Side-chain replacements in a minibinder against a Vibrio DUF2063 protein

The binder covers a largely hydrophobic patch, bordered by charged and polar residues, on a DUF2063 domain-containing protein from Vibrio. The first helix of this 68-residue minibinder lies across several target helices, and its third reaches toward neighbouring strands. All structures and binding outcomes here are computed, and none has been measured.

Target sequence: RQHVLTHPLQEGSVIHYGKDFHLTVMLFGQVMAQAPYSPEVALFEWNIDLARQARYEHQADTAVQPLTELPHVPESQHSHLVFHLRPGCKCFDAHYAVFDLFAAVRTQQFDQLNINQLQQGVIRIEPNGEAQCFALDDEAYQLLASLEQKQCLSDIPEPLLTHLNHIMTLDLIEGFTLQTA

Starting binder: MSRRLDRRSDRRIRRVIRRVNRYNRLIERLDGRSPEEWAEEYEQGDDEDRELILLQVDFLERRRRRRR

Modelled complex:
Amino acid sequence: RQHVLTHPLQEGSVIHYGKDFHLTVMLFGQVMAQAPYSPEVALFEWNIDLARQARYEHQADTAVQPLTELPHVPESQHSHLVFHLRPGCKCFDAHYAVFDLFAAVRTQQFDQLNINQLQQGVIRIEPNGEAQCFALDDEAYQLLASLEQKQCLSDIPEPLLTHLNHIMTLDLIEGFTLQTA
Amino acid sequence: MSRRLDRRSDRRIRRVIRRVNRYNRLIERLDGRSPEEWAEEYEQGDDEDRELILLQVDFLERRRRRRR
């Protein structure tokens, strides 16, 4: 029996998407006879699982201040800010359009999919455990990767900093600390 | 030389953080409000508030589409 792409996604449950993504990619690959992107899809799924694990294992760090305290930081200290990504956020740099594939699986719309494209983006695990995946343009991705590495703002190239509001809108930031000189 | 570069970088960082704080206050004020109340805030706001509201509306529209 051909396990066509309609089976796992017809139910439409957000909870089903993680499991059904792997199965749908396997079936899609069988239809295409060869799927050179399959190892990267497996890596992408593994990184989703790592992000879930990180979220589950997260222990609150009392040193990390919530963004509601950011207005109280003196301007003289802004250069020393270090933003911390939420647990369950993970950058991913792909050789295939795995973010577009993830979206296509969720919508069952493959007509516009061009898998042979480089993509960069972020995996964000929601409180309910479901993954949200956002493709990012190069500068937004580089800013997010810099934040993932705990770089303070003075060490981040200024052109990247213009994307900080965009990153904030994705709800990726847990809070901040101040790096001592 | 490093002092002069630090001052220019510091000014730019301060502007970025002021904009982040403005965005966060605006979203906090608008949390849970109706589309009509968002539109009123947009019409009464200055150019910066309008830009930030449009940014948030665009994000919410993209998020809604992806969850479907």

Replacements are always in the binder, and the residues they touch belong to the target. Each mutant is built on the current lead and compared with it.

The first mutant changes Tyr23 to Gln in helix 1, where the ring rests on Met168 and Thr169. In silico, this should raise affinity for the target. Gln23 hydrogen-bonds to both the side chain and backbone of Asn165, and the binder's Arg19 gains a bond to that residue too. An amide probably suits this polar spot better than a ring. This becomes the current lead.

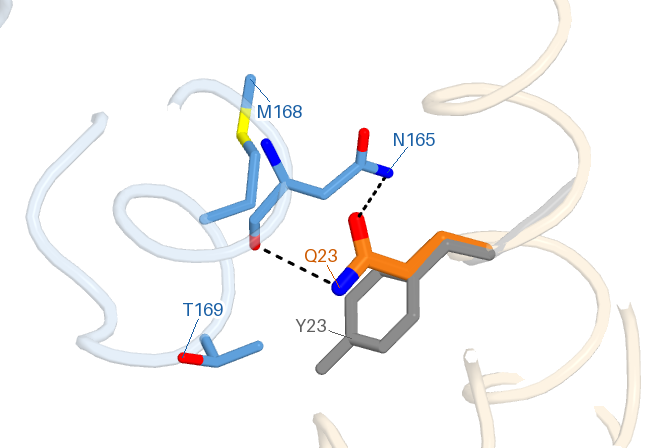
Tyr23 to Gln near Asn165, Met168 and Thr169, with the old side chain gray, the new one orange and target residues blue. In every panel, a dashed line is a polar contact in that particular model; the text goes by what most predictions agree on, which may be fewer bonds.

Next is Arg63 to Thr in helix 3, where the arginine has no stable contact in the current lead. The binder's predicted hold on the target is essentially unchanged. Thr63 only grazes Gln132. The binder's Phe59 gains Phe134 and Leu170 while its Arg62 loses a hydrogen bond, so the changes may cancel. Arg63 stays.

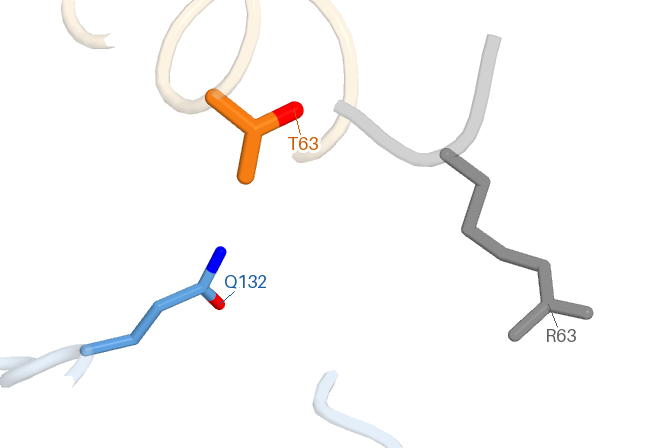
Arg63 to Thr near Gln132, with the old binder superposed on the new pose.

Another mutant combines Arg14 to Asn, Asn24 to Leu and Arg62 to Gln. Arg14 lies against Glu75 and His78, Asn24 brushes Leu67 and Leu70, and Arg62 bonds to the Thr169 backbone close to the positive Arg124. The predicted effect on binding is positive. Asn14 hydrogen-bonds to His78, Leu24 settles against Leu67, and Gln62 gives up the backbone bond but removes a like-charge pairing. Any of these could help, and all three are carried forward.

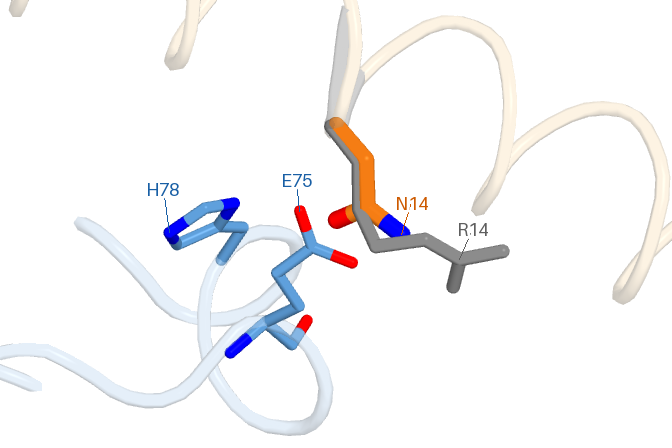
Arg14 to Asn beside Glu75 and His78.

Then come Arg12 to Lys, Ile17 to Phe and Arg18 to Tyr. Arg12 touches Glu158, Ile17 nestles among Leu70, His78, Leu81, Phe83 and Leu153, and Arg18 forms a salt bridge with Glu75. This mutant is predicted to bind more loosely than the current lead. Lys12 pairs with Glu158, but Tyr18 trades its salt bridge for a hydrogen bond and packing, while Phe17 gains Val73 and loses Phe83 and Leu153. The ring may fit this pocket less well than a branched chain. None is kept.

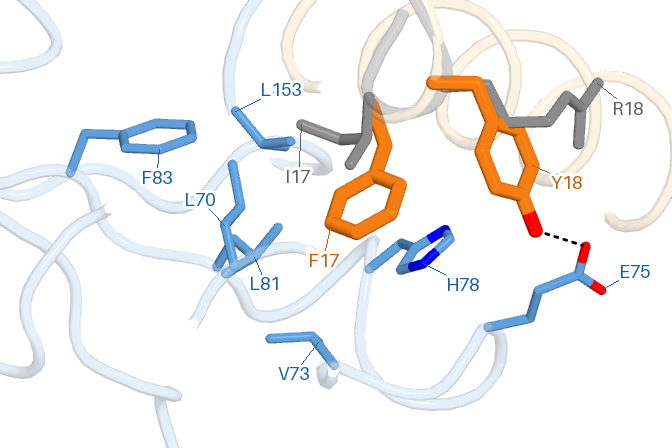
Ile17 to Phe and Arg18 to Tyr among Leu70, Val73, Glu75, His78, Leu81, Phe83 and Leu153.

Leu52 to Ala shortens a helix 3 residue that only skims Asn165. With this replacement, modelled binding appears diminished. Ala52 makes no lasting contact, and the binder's Arg19 and Leu55 both lose Asn165. The leucine probably supports its neighbours, which a small direct contact would not reveal. Leu52 is retained.

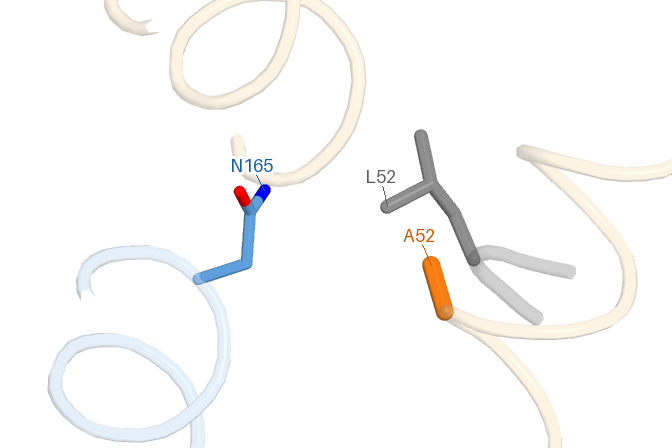
Leu52 to Ala near Asn165.

The next mutant takes Gln44 to Ala, Leu54 to Ala and Phe59 to Tyr. The first two have no regular target contact, while Phe59 sits on Thr169 and Asp171. In silico, the set should not appreciably alter affinity. Tyr59 keeps the same partners and its hydroxyl finds no bond, which may explain the flat result. The current lead stands.

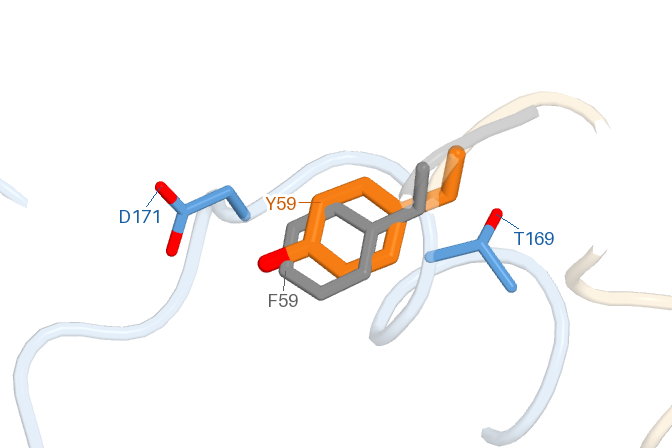
Phe59 to Tyr beside Thr169 and Asp171.

Back in helix 1, a mutant carries Ile13 to Ser, Val20 to Lys and Asn21 to Ile. Ile13 touches His78, Ser79, Leu153 and Ser154, Val20 covers Leu164 and Met168, and Asn21 meets Leu70 and Pro71. The predicted hold on the target is far weaker. No reliable pose emerges, so new contacts cannot be read. Shrinking one hydrophobic anchor and charging another are plausible causes, though Ile21 may contribute. The set is dropped.

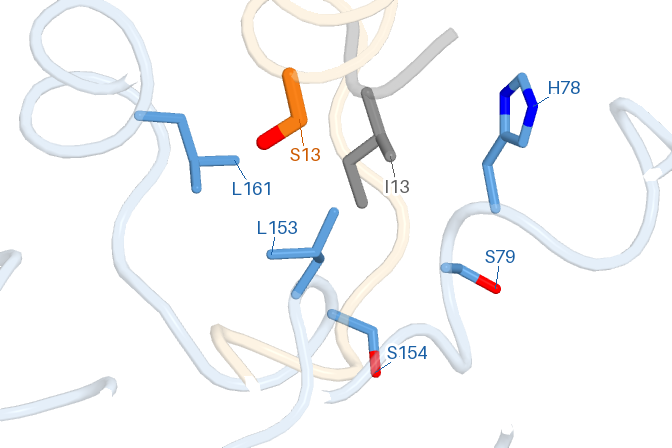
Ile13 to Ser, overlaid on the earlier pose, with His78, Ser79, Leu153, Ser154 and Leu161.

Val16 to Met, Arg19 to His and Phe59 to Ser involve both contacting helices. Val16 lies on Leu161 and Leu164, Arg19 bonds to Asn165, and Phe59 rests on Thr169 and Asp171. The computed effect on binding is negative. The pose shifts, Met16 keeps only Leu161, and His19 hardly reaches Asn165. Ser59 hydrogen-bonds to Thr169, apparently too little to offset the lost packing and the lost Asn165 bond. Nothing carries over.

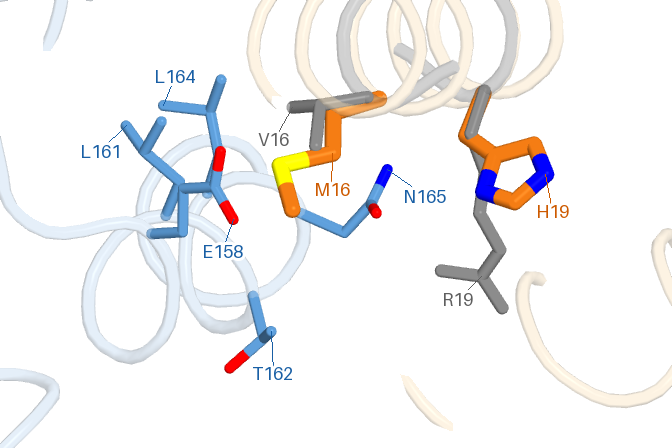
Val16 to Met and Arg19 to His near Glu158, Leu161, Thr162, Leu164 and Asn165.

Another combination is Ile13 to Arg, Asn14 to Tyr and Arg19 to Leu. Ile13 occupies its site by His78 and Leu153, while Asn14 and Arg19 hydrogen-bond to His78 and Asn165 respectively. This mutant is expected to be far looser than the current lead and is discarded. The model cannot place it with confidence. A long, charged chain at position 13 probably fits poorly, but both hydrogen-bonding side chains are replaced too, so the blame cannot be assigned.

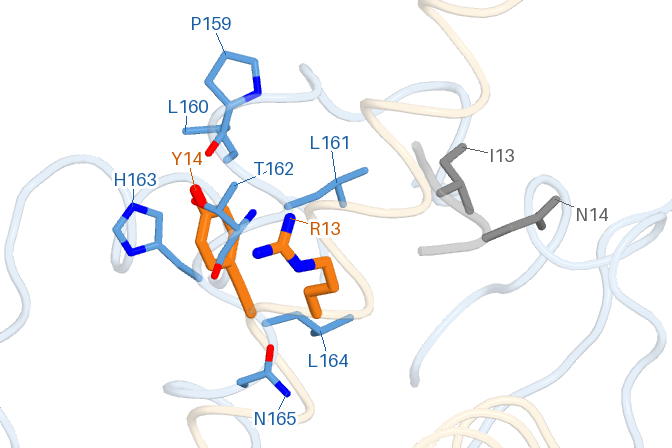
Ile13 to Arg and Asn14 to Tyr, overlaid on the earlier pose, with target residues Pro159 through Asn165.

In helix 3, Asp47 to Pro joins Phe59 to Tyr and Arg63 to Thr. Of the old residues, only Phe59 consistently touches the target, at Thr169 and Asp171. With these replacements, predicted binding appears enhanced. Tyr59 now hydrogen-bonds to Arg124 and lies against Phe134, Thr169 and Leu170, while Thr63 and the binder's Gln62 also meet Phe134. Tyr59 and Thr63 each appeared in a neutral mutant earlier, so they may cooperate, with the shorter threonine letting the helix settle. Pro47 makes no contact but could matter indirectly. This is the new current lead.

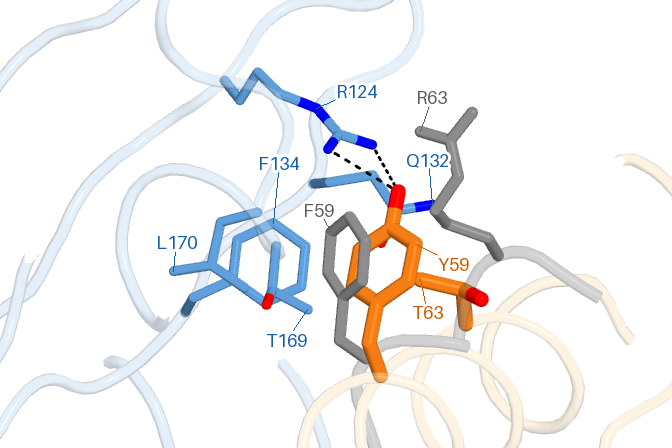
Phe59 to Tyr and Arg63 to Thr with Arg124, Gln132, Phe134, Thr169 and Leu170, the old binder superposed on the new pose.

Next are Leu5 to Asp, Gln56 to Glu and Tyr59 to Thr. Leu5 is in a loop with no steady partner, Gln56 grazes Thr169, and Tyr59 has the contacts just described. In silico, these should greatly lower affinity. Asp5 and Glu56 leave their contacts as they were, but Thr59 reaches only Thr169, and binder positions 62 and 63 lose Phe134. Removing the ring is the likeliest cause, although two negative charges also arrive. The mutant is set aside.

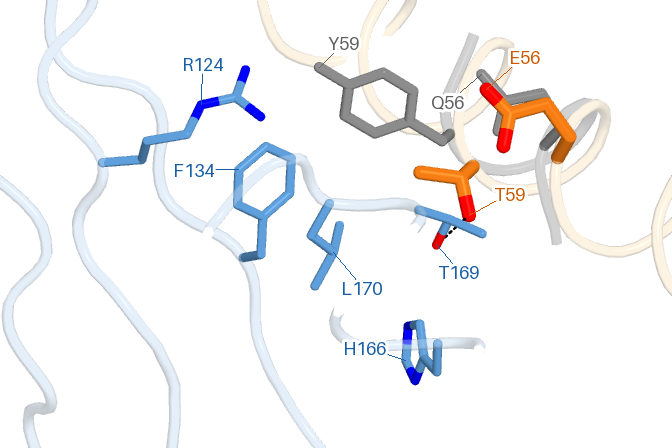
Tyr59 to Thr and Gln56 to Glu near Arg124, Phe134, His166, Thr169 and Leu170.

A further mutant has Asn14 to Val, Val20 to Arg and Arg65 to Lys. Asn14 bonds to His78 and touches Glu75, Val20 covers Leu164 and Met168, and Arg65 just reaches Thr107. The modelled hold on the target is much weaker. Val14 loses the His78 bond, Arg20 loses Leu164, and Lys65 remains marginal. As with Lys20, a charge on this hydrophobic patch is suspect, though neither is tested alone. The current lead remains.

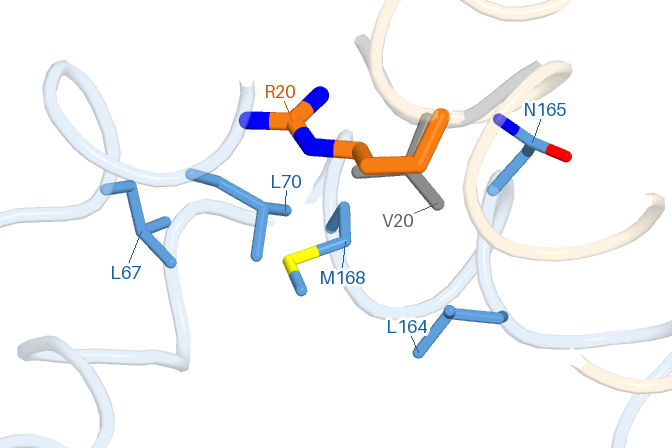
Val20 to Arg near Leu67, Leu70, Leu164, Asn165 and Met168.

Asn14 to Arg and Gln62 to Arg restore two starting residues, alongside Gln56 to Leu. Asn14 bonds to His78, Gln62 leans on Phe134, and Gln56 skims Thr169. The predicted effect on binding is strongly negative. Arg14 keeps Glu75 but loses His78, Arg62 has no stable partner, and the binder's Arg66 loses its bond to the Cys133 backbone. Leu56 still hardly touches the target, so the arginines seem the likelier cause. None is adopted.

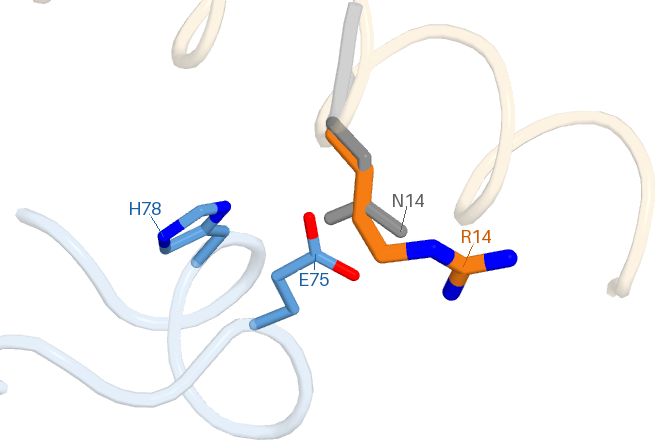
Asn14 to Arg beside Glu75 and His78.

Glu51 to Asp shortens a helix 3 residue with no persistent target contact. The mutant is expected to bind on par with the current lead. Asp51 also finds no partner and keeps the charge, so there is probably little for the target to sense. Glu51 stays.

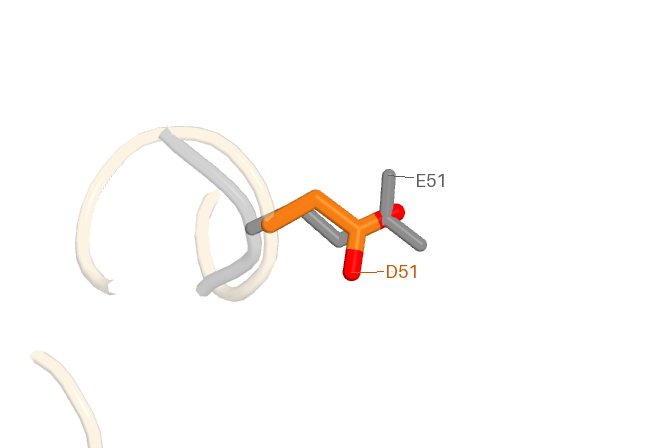
Glu51 to Asp, with no target residue near enough to draw.

Asp10 to Arg reverses a charge in helix 1, where the aspartate only brushes Ser79. With this replacement, predicted binding appears unaffected. Arg10 makes the same glancing contact, suggesting that this edge position tolerates either charge. Asp10 is kept.

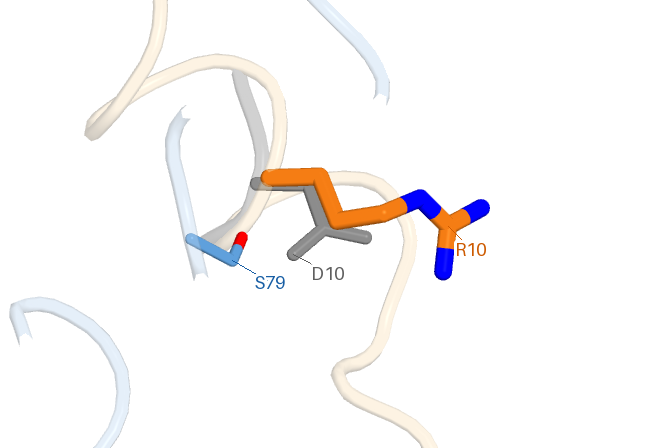
Asp10 to Arg near Ser79.

The best design overall carries Asn14, Gln23, Leu24, Pro47, Tyr59, Gln62 and Thr63. It is predicted to bind far better than the starting binder, with a confidently modelled interface.

Final binder: MSRRLDRRSDRRINRVIRRVNRQLRLIERLDGRSPEEWAEEYEQGDPEDRELILLQVDYLEQTRRRRR

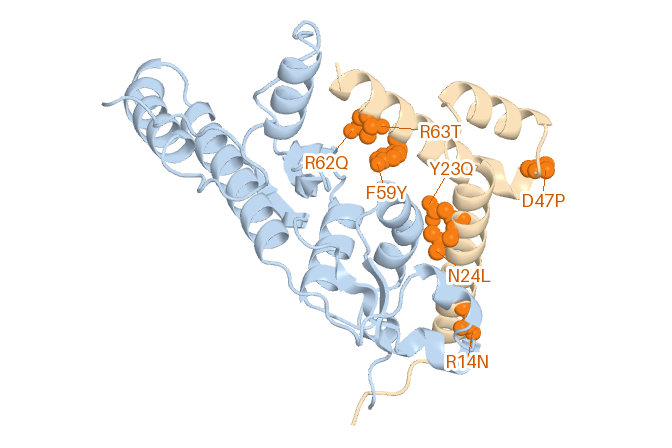
The whole final complex, with the target pale blue, the binder pale orange and side chains that differ from the start as orange spheres.

The predictions favor compact aliphatic side chains at binder positions 13, 16, 17 and 20, covering the target surface around His78, Leu81, Phe83, Leu153, Leu164 and Met168. Around that core they favor polar partners: Asn14 for His78, Gln23 for Asn165 and Thr169, and positive charges at 12 and 18 for Glu158 and Glu75. Arg19 and Leu52 are worth keeping beside Asn165. In helix 3, they favor Tyr59 reaching Arg124 and Phe134, accompanied by uncharged Gln62 and Thr63. They argue against charge at 13 or 20, serine at 13, a ring at 17, small residues at 52 or 59, and arginine back at 14 and 62. Apart from the single replacements at 23 and 52, those preferences rest on combined changes and are less certain position by position.